Side-chain swaps in a minibinder against Capnocytophaga deoxyribonuclease I

The surface that the binder covers on Capnocytophaga deoxyribonuclease I takes in a helix bearing acidic and nonpolar side chains, a lysine-containing loop, and a neighbouring patch built around a histidine and a tyrosine. The binder has 94 residues and meets this surface mainly with its second helix. None of the designs has been made or assayed, so all structures and outcomes are computed predictions.

Target sequence: MKKIFFISSLLISLIGCSGENFADMQIEKPKNPQENPQNPITPNHKDSIKTPDKPTPPPTPPKPTPNTGDITVPLKLKAYYQGVDFTKSGEVLKDELATLTITKHRTYLGYERRHNYLPKADADLSHGGNVILVYTGESRNYQNHVNTEHIYPQSLFNKAAKPKGDLHHLRACDINVNSNRGNLPFTEGSGKARKIGRGWYPSDEFKGDVARMIMYMHLHYNLPWNAVSTNGIKLFLKWNAEDKVSPLELQRNNVIEEAQGNRNPFIDNPYLATKLWGGDTAENTWK

Starting binder sequence: DDDPNDGGTPEDRGVFRARRAVIRAARRRLRILKKELADAEAQDEPDAADVADLEMEIKIDKFQIARLKRRVRALLRDSDFSPRLRAQAYALLQ

Predicted starting complex, target first:
């Protein structure tokens, strides 16, 4: 074996903005089991039990919102998306969104740290202690024949450290299903997850998840479409439009923001992919 | 540290400092990676997988730096930064 892997020691010297995310550190490995997942971000009427003790001053002027006509950023996300001009589209908006995901990415986690987060990010809230496995949708104990799927295969970015440990594309997966997919590109299909020719169909249930994770990896790291798709970006634009964002994806986005600092914007609003790249019109969840 | 004599809004100064910090950290990492790549290529029998890893890490850092630099340029055009802060931004954009 060559000595080139001294990279890990040099990565420690990059402690600046993102240095602490390269080393799995000597700190490593003490497992704190994470509590169950984030509370949903959705507003809920239970918390709004209130007593209007005082007359509120009416009329409060409407808060200025970043409004693009067809885009209204939700109140809970306004601070995160501050500074993005949603009246733009195409490459200009892509620049702004990519800059946001990069500047908000405060912690580049080492891959070995994934076990501190995936049990919470992928948690099955209906069965405590379980995770939802990608591709099959099965609820299973995290310790039972589960490993980690790189949705963007690590061999296709030469195991580079930044994308390797990025939770936004790491999923709990059945060991055998993960092995069967290997590094196959995604391809169109229907029904359950399976090989189709020289490609992998991720299932009807997970094709949207996959599309949005690959779109983030392209946005954030400039990783190519054709390495992971038998039909370039068109496949993912189609799946993003066909398969709405799931509650699990929203849960993951919140947990990963806490861990890394940044969010996947295509989970927050899949219509942003349509604004960037066109294709089939995805649902605008920020109306 | 924020200096109101640098002009612009406090928000714009904060955005500039955040982008500068990320660019500087990425440049420090990039310098180390380039040295490691040169060392790896100078081996009697270079390991192709190690070279490819380093090349990809460099490519990603360069991409992210270029992205942030474009946004610093846009911030300069849209802000009333002082000549001192503009000079710092220009040096950063080199």
């Amino acid at each position: 074996m060559k000595k080139i892997f001294f990279i890990s020691s040099l990565l420690i010297s990059l402690i600046g903005c993102s240095g602490e995310n390269f080393a799995d550190m000597q700190i490593e490995k003490p497992k704190n089991p994470q509590e169950n997942p984030q509370n949903p971000i959705t507003p809920n009427h239970k918390d709004s039990i209130k007593t209007p003790d005082k007359p509120t001053p009416p009329p409060t002027p409407p808060k200025p919102t970043p409004n693009t006509g067809d885009i209204t950023v939700p109140l809970k996300l306004k601070a995160y998306y501050q500074g993005v001009d949603f009246t733009k589209s195409g490459e200009v908006l892509k620049d702004e969104l990519a800059t946001l995901t990069i500047t908000k990415h405060r912690t580049y986690l080492g891959y070995e740290r994934r076990h501190n987060y995936l049990p919470k990010a992928d948690a099955d809230l209906s069965h405590g202690g379980n995770v939802i496995l990608v591709y099959t949708g099965e609820s299973r104990n995290y310790q039972n024949h589960v490993n980690t799927e790189h949705i963007y295969p690590q061999s296709l970015f030469n195991k580079a450290a930044k994308p390797k440990g990025d939770l936004h594309h790491l999923r709990a997966c059945d060991i055998n299903v993960n092995s069967n997919r290997g590094n196959l590109p995604f391809t169109e299909g229907s029904g359950k997850a399976r090989k189709i020719g020289r490609g992998w169909y991720p299932s009807d249930e997970f094709k949207g998840d996959v599309a949005r994770m690959i779109m983030y990896m392209h946005l954030h790291y400039n990783l190519p479409w054709n390495a992971v798709s038998t039909n370039g970006i068109k496949l993912f634009l189609k799946w993003n439009a066909e398969d709405k964002v799931s509650p699990l994806e929203l849960q993951r986005n919140n947990v990963i923001e806490e861990a890394q600092g940044n969010r996947n914007p295509f989970i927050d609003n899949p219509y942003l992919a349509t604004k960037l790249w066109g294709g089939d019109t995805a649902e605008n969840t920020w109306k | 540290d924020d200096d109101p004599n640098d002009g612009g809004t406090p928000e714009d100064r904060g955005v500039f400092r955040a982008r500068r910090a990320v660019i500087r950290a990425a440049r420090r990492r990039l310098r180390i990676l380039k040295k490691e790549l040169a060392d790896a290529e100078a081996q009697d029998e270079p390991d192709a997988a190690d070279v490819a890893d380093l090349e990809m890490e460099i490519k990603i850092d360069k991409f992210q730096i270029a992205r942030l630099k474009r946004r610093v340029r846009a911030l300069l055009r849209d802000s009333d930064f002082s000549p001192r802060l503009r000079a710092q931004a220009y040096a950063l954009l080199q």

In the starting model, binder Arg67, Arg70 and Arg71 form salt bridges with the target's Asp95 and Glu96, while binder Asp61 pairs with target Lys162. Binder Met56, Ile60, Phe63 and Leu68 supply nonpolar contact. This is the first working design, and a variant replaces it only by ranking higher.

Ala21→Asn and Glu57→Asp modify the binder together, and its predicted affinity falls sharply. Binder position 21, on the first helix, has no stable contact in either form. On the second helix, Glu57 rests against target Ala160, whereas the shorter Asp forms a salt bridge with target Lys162 in a shifted pose. The new charge pair looks favorable, so the contacts do not readily explain the loss. Neither swap is kept.

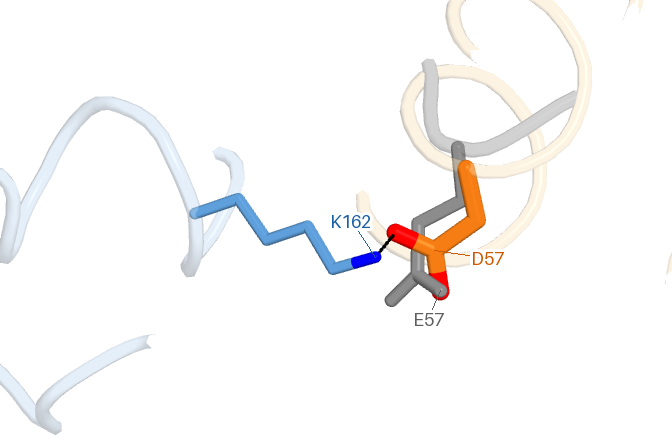
Glu57→Asp beside target Lys162, with the old side chain in gray, the new one in orange and the target in blue. Throughout, dashed lines are the polar contacts of just the one model drawn; the text counts only contacts that most of the models share.

For Glu57→Ala with Arg70→Glu, the predicted outcome is a large loss of affinity. The variant has no reliable placement on the target. Alanine shortens the side chain that reached target Ala160, and Glu70 puts a negative charge where arginine paired with target Asp95. Repulsion is plausible, but the two effects cannot be separated, and both swaps are dropped.

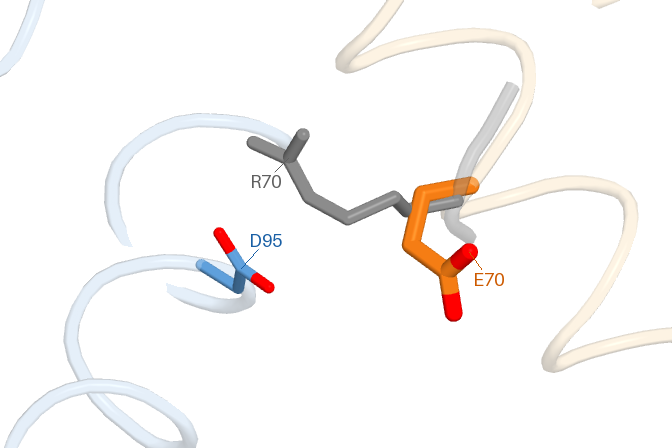
Arg70→Glu near target Asp95, with the variant overlaid on the earlier pose.

In binding the target, Val22→Phe with Phe63→Gln is expected to make the binder far inferior to the working design. The larger Phe22, on the first helix, reaches target Ile102, but Gln63 only grazes target Tyr221 and Asn222, against which the original ring lay. The pose moves, and binder Gln64 loses its hydrogen bond to target Lys162. Lost aromatic packing or added bulk at position 22 could be responsible. The working design stands.

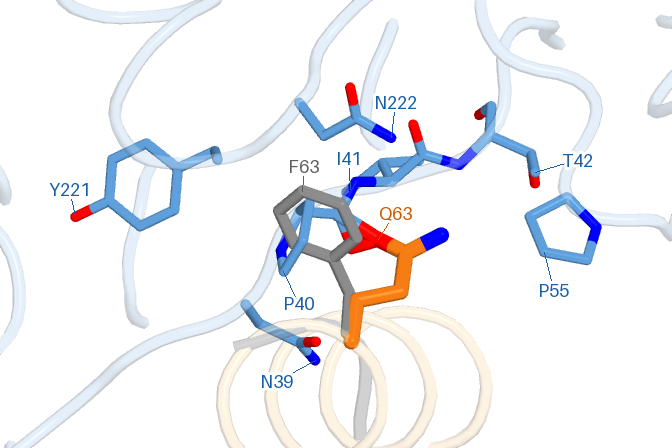
Phe63→Gln with target residues including Tyr221 and Asn222.

Ala25→His with Phe63→Leu renders the modelled binder much less potent at binding, and no dependable pose emerges. Ala25, on the first helix, only brushed target Leu14 and Gly16, and histidine may be too large there. Leucine keeps position 63 nonpolar but lacks the flat ring that met target Tyr221. Both designs that remove this ring fare poorly, which suggests that it matters, although each carries another swap. This pair is also set aside.

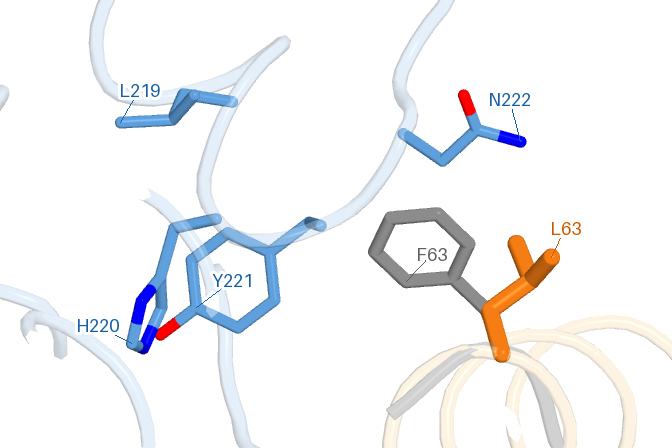
Phe63→Leu overlaid on the earlier pose, beside target Leu219, His220, Tyr221 and Asn222.

With Arg28→Leu and Arg70→Tyr, predicted affinity holds about steady. As the pose shifts, Leu28 on the first helix meets target Ile15. Tyr70 gives up the salt bridge but still lies against target Asp95 and also touches target Asn32. A positive charge at position 70 thus seems dispensable when other contacts are available. Neither swap is carried forward.

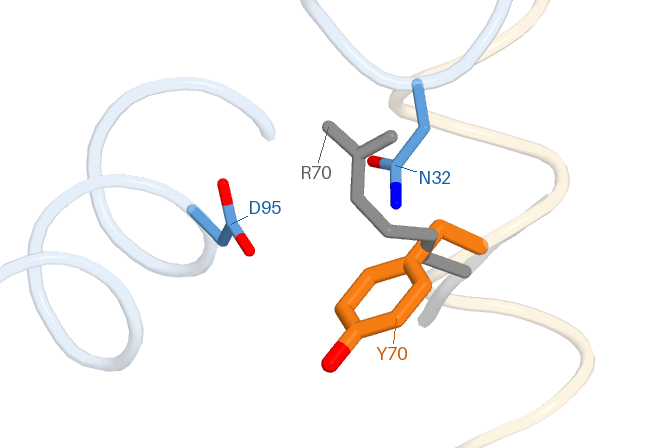
Arg70→Tyr with target Asn32 and Asp95.

The prediction for Glu36→Leu with Ala52→Thr is a loss of affinity. Binder position 36, on the first helix, loses a faint contact with target Phe6. On the second helix, Ala52 sat against target Asn158, which the branched threonine hardly reaches. The binder adopts a different pose, making the cause hard to assign, and both swaps are dropped.

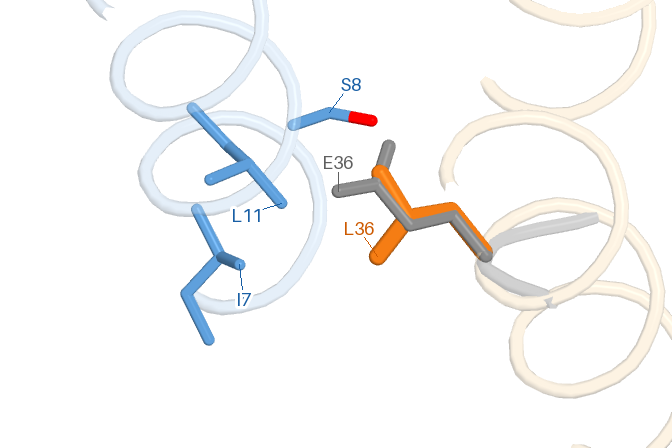
Glu36→Leu with target Ile7, Ser8 and Leu11.

Asp61→Ala alone is predicted to leave the binder far inferior to the working design. Alanine removes the carboxylate that paired with target Lys162, and the complex can no longer be modelled with confidence. Here the loss belongs to a single swap, and the likely reason is that this salt bridge holds the second helix in register with the target loop. Asp61 stays.

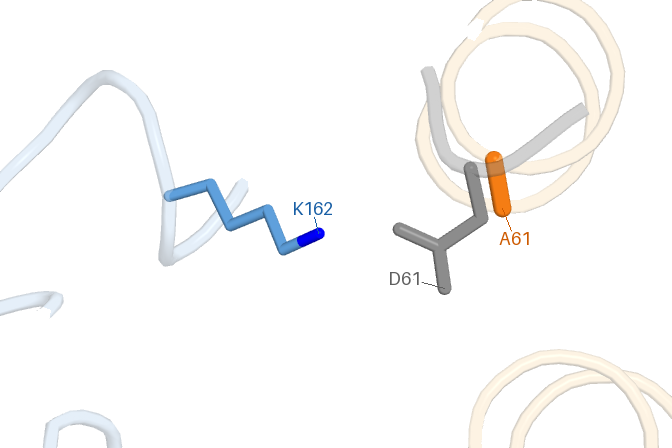
Asp61→Ala overlaid on the earlier pose, beside target Lys162.

Asp53→Gln makes the binder more potent in computed binding. Asp53, on the second helix, only skims target Asn158, Lys159 and Ala160. In a shifted pose, glutamine settles against Asn158 and Lys159. Its extra length probably lets it reach the loop while remaining polar enough for these neighbours. Gln53 becomes part of the working design.

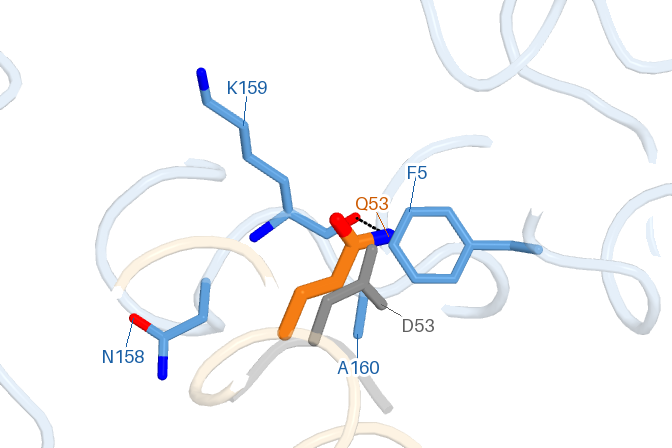
Asp53→Gln with target Phe5, Asn158, Lys159 and Ala160.

Asp39→Glu is applied to this new working design, and predicted affinity stays about level. The pose shifts, but neither acid at this first-helix position makes a lasting contact with the target. Asp39 is retained.

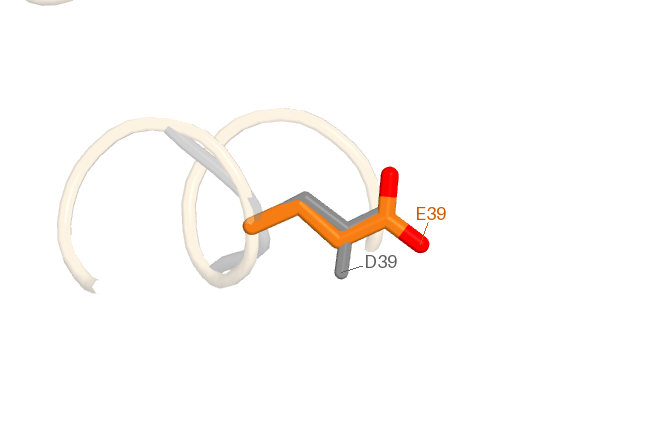
Asp39→Glu, with no target residue close enough to be drawn.

For Arg19→Ser with Arg67→Val, the predicted outcome is a gain of affinity. Binder position 19, on the first helix, touches target Thr99 and Thr103 only lightly before and after. Arg67 paired with target Asp95 but also sat near the positive target Lys94. Valine keeps the contact with target Ala98 and adds target Ile102, so a compact nonpolar group may suit this spot better than a long charged one.

The pose also adjusts, bringing binder Glu11, Ala18 and Glu36 against target Gln82, Thr103 and Ile7, respectively. Neither swap can take sole credit, and both join Gln53 in the working design.

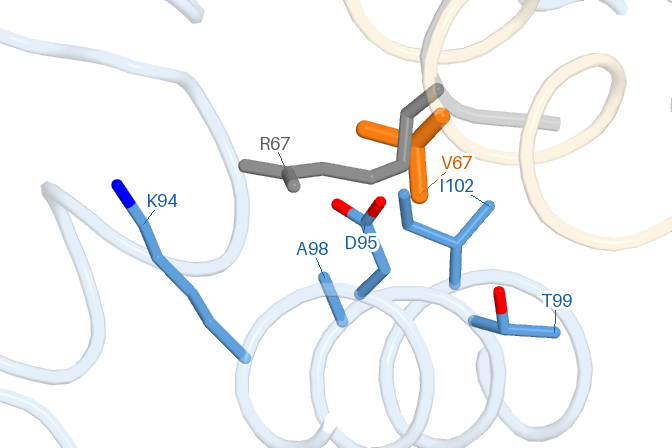
Arg67→Val with target Lys94, Asp95, Ala98, Thr99 and Ile102.

Arg29→Gly is expected to put binding on par with the working design. Arg29, on the first helix, leans on target Leu11 but lies near the like charge of target Lys162, and glycine does neither. Lost packing and relieved repulsion may offset each other. Binder Gln64 also loses its hydrogen bond to target Lys162 with no evident net cost. The swap is not adopted.

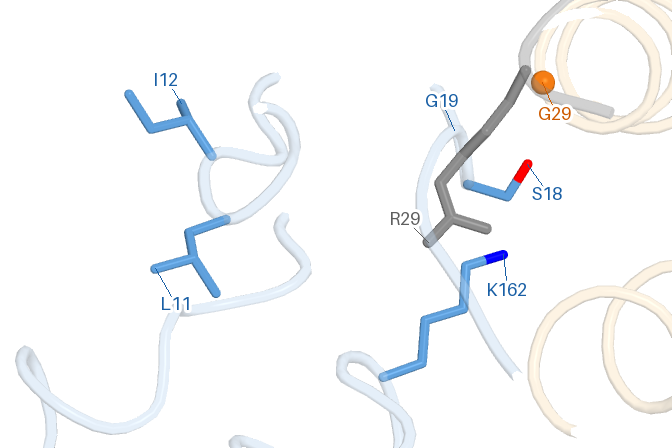
Arg29→Gly with target Leu11, Ile12, Ser18, Gly19 and Lys162.

Arg29→Leu with Arg70→Lys renders the binder neither more nor less potent in predicted binding. Leu29 contacts target Ile12 in place of Leu11, while Lys70 preserves both the packing and the salt bridge with target Asp95. Lysine appears to do arginine's job here, and the working design is unchanged.

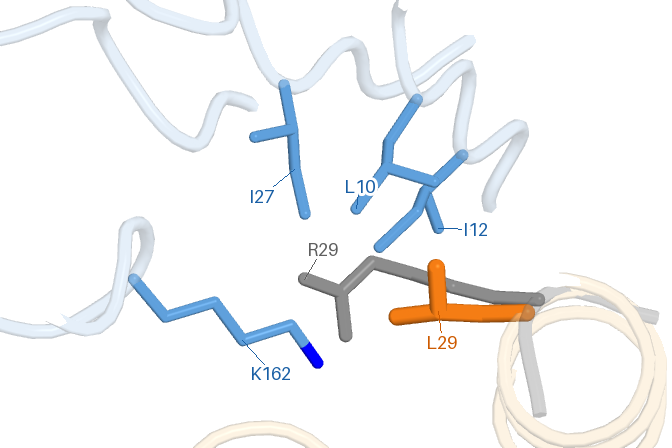
Arg29→Leu with target Leu10, Ile12, Ile27 and Lys162.

When Glu36→Lys and Asp47→Met modify the binder, computed affinity remains much the same. Lys36 loses the contact with target Ile7, and Met47, in a binder loop, loses a marginal one with target Lys2. These contacts probably contribute little. Neither swap is kept.

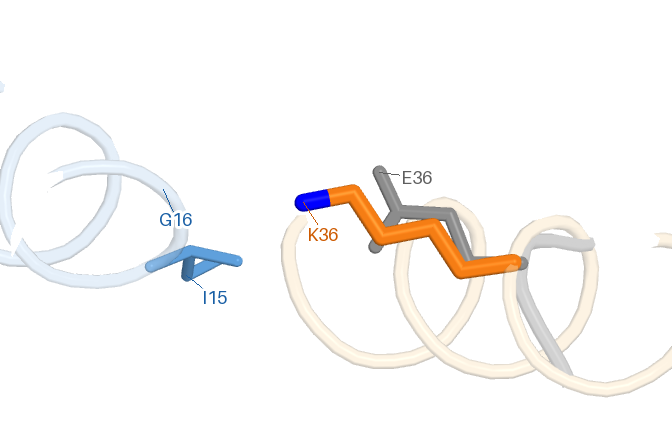
Glu36→Lys with target Ile15 and Gly16.

For Asp39→Asn, the prediction is essentially no change in affinity. Neither side chain engages the target steadily, which fits with removing the charge mattering as little as lengthening the side chain. Asp39 again stays.

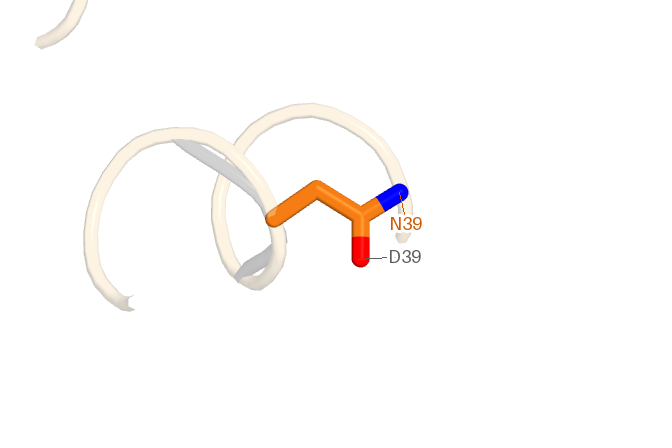
Asp39→Asn, with no target residue near enough to appear.

The best design overall carries Arg19→Ser, Asp53→Gln and Arg67→Val. It ranks far above the start in predicted binding, and its interface is modelled with confidence.

Best binder sequence: DDDPNDGGTPEDRGVFRASRAVIRAARRRLRILKKELADAEAQDEPDAADVAQLEMEIKIDKFQIAVLKRRVRALLRDSDFSPRLRAQAYALLQ

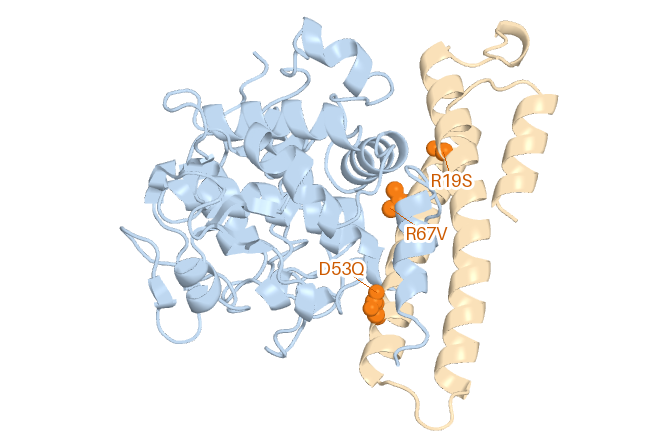
The whole complex, with the target in pale blue, the binder in pale orange, and binder Ser19, Gln53 and Val67 as orange spheres.

The predictions favor a binder whose second helix matches the target's charges and fills the space between them with nonpolar side chains. The clearest requirement is the acid at binder position 61, facing target Lys162. At position 53, a longer neutral polar side chain is preferred to aspartate: in the best design, Gln53 lies against target Lys159 and hydrogen-bonds to target Ser8. Binder Met56 and Ile60 cover target Phe157, Ala160 and Pro163, Gln64 bonds to the backbone of target His220, Leu68 meets target Ile102, and Arg71 pairs with target Glu96, although none of these binder positions is varied.

With the caution that paired swaps require, the predictions also favor glutamate at binder position 57, an aromatic ring at 63 against target Tyr221, and a compact nonpolar residue at 67 against target Ala98 and Ile102, accompanied by serine at 19. Position 70 accepts arginine, lysine or tyrosine, while positions 29 and 39 seem indifferent to the swaps tried. The change to avoid most clearly is removing Asp61. Shortening Glu57, losing the Phe63 ring, placing an acid opposite target Asp95, adding bulk at binder positions 22 and 25, and combining Leu36 with Thr52 all accompany weaker predicted binding.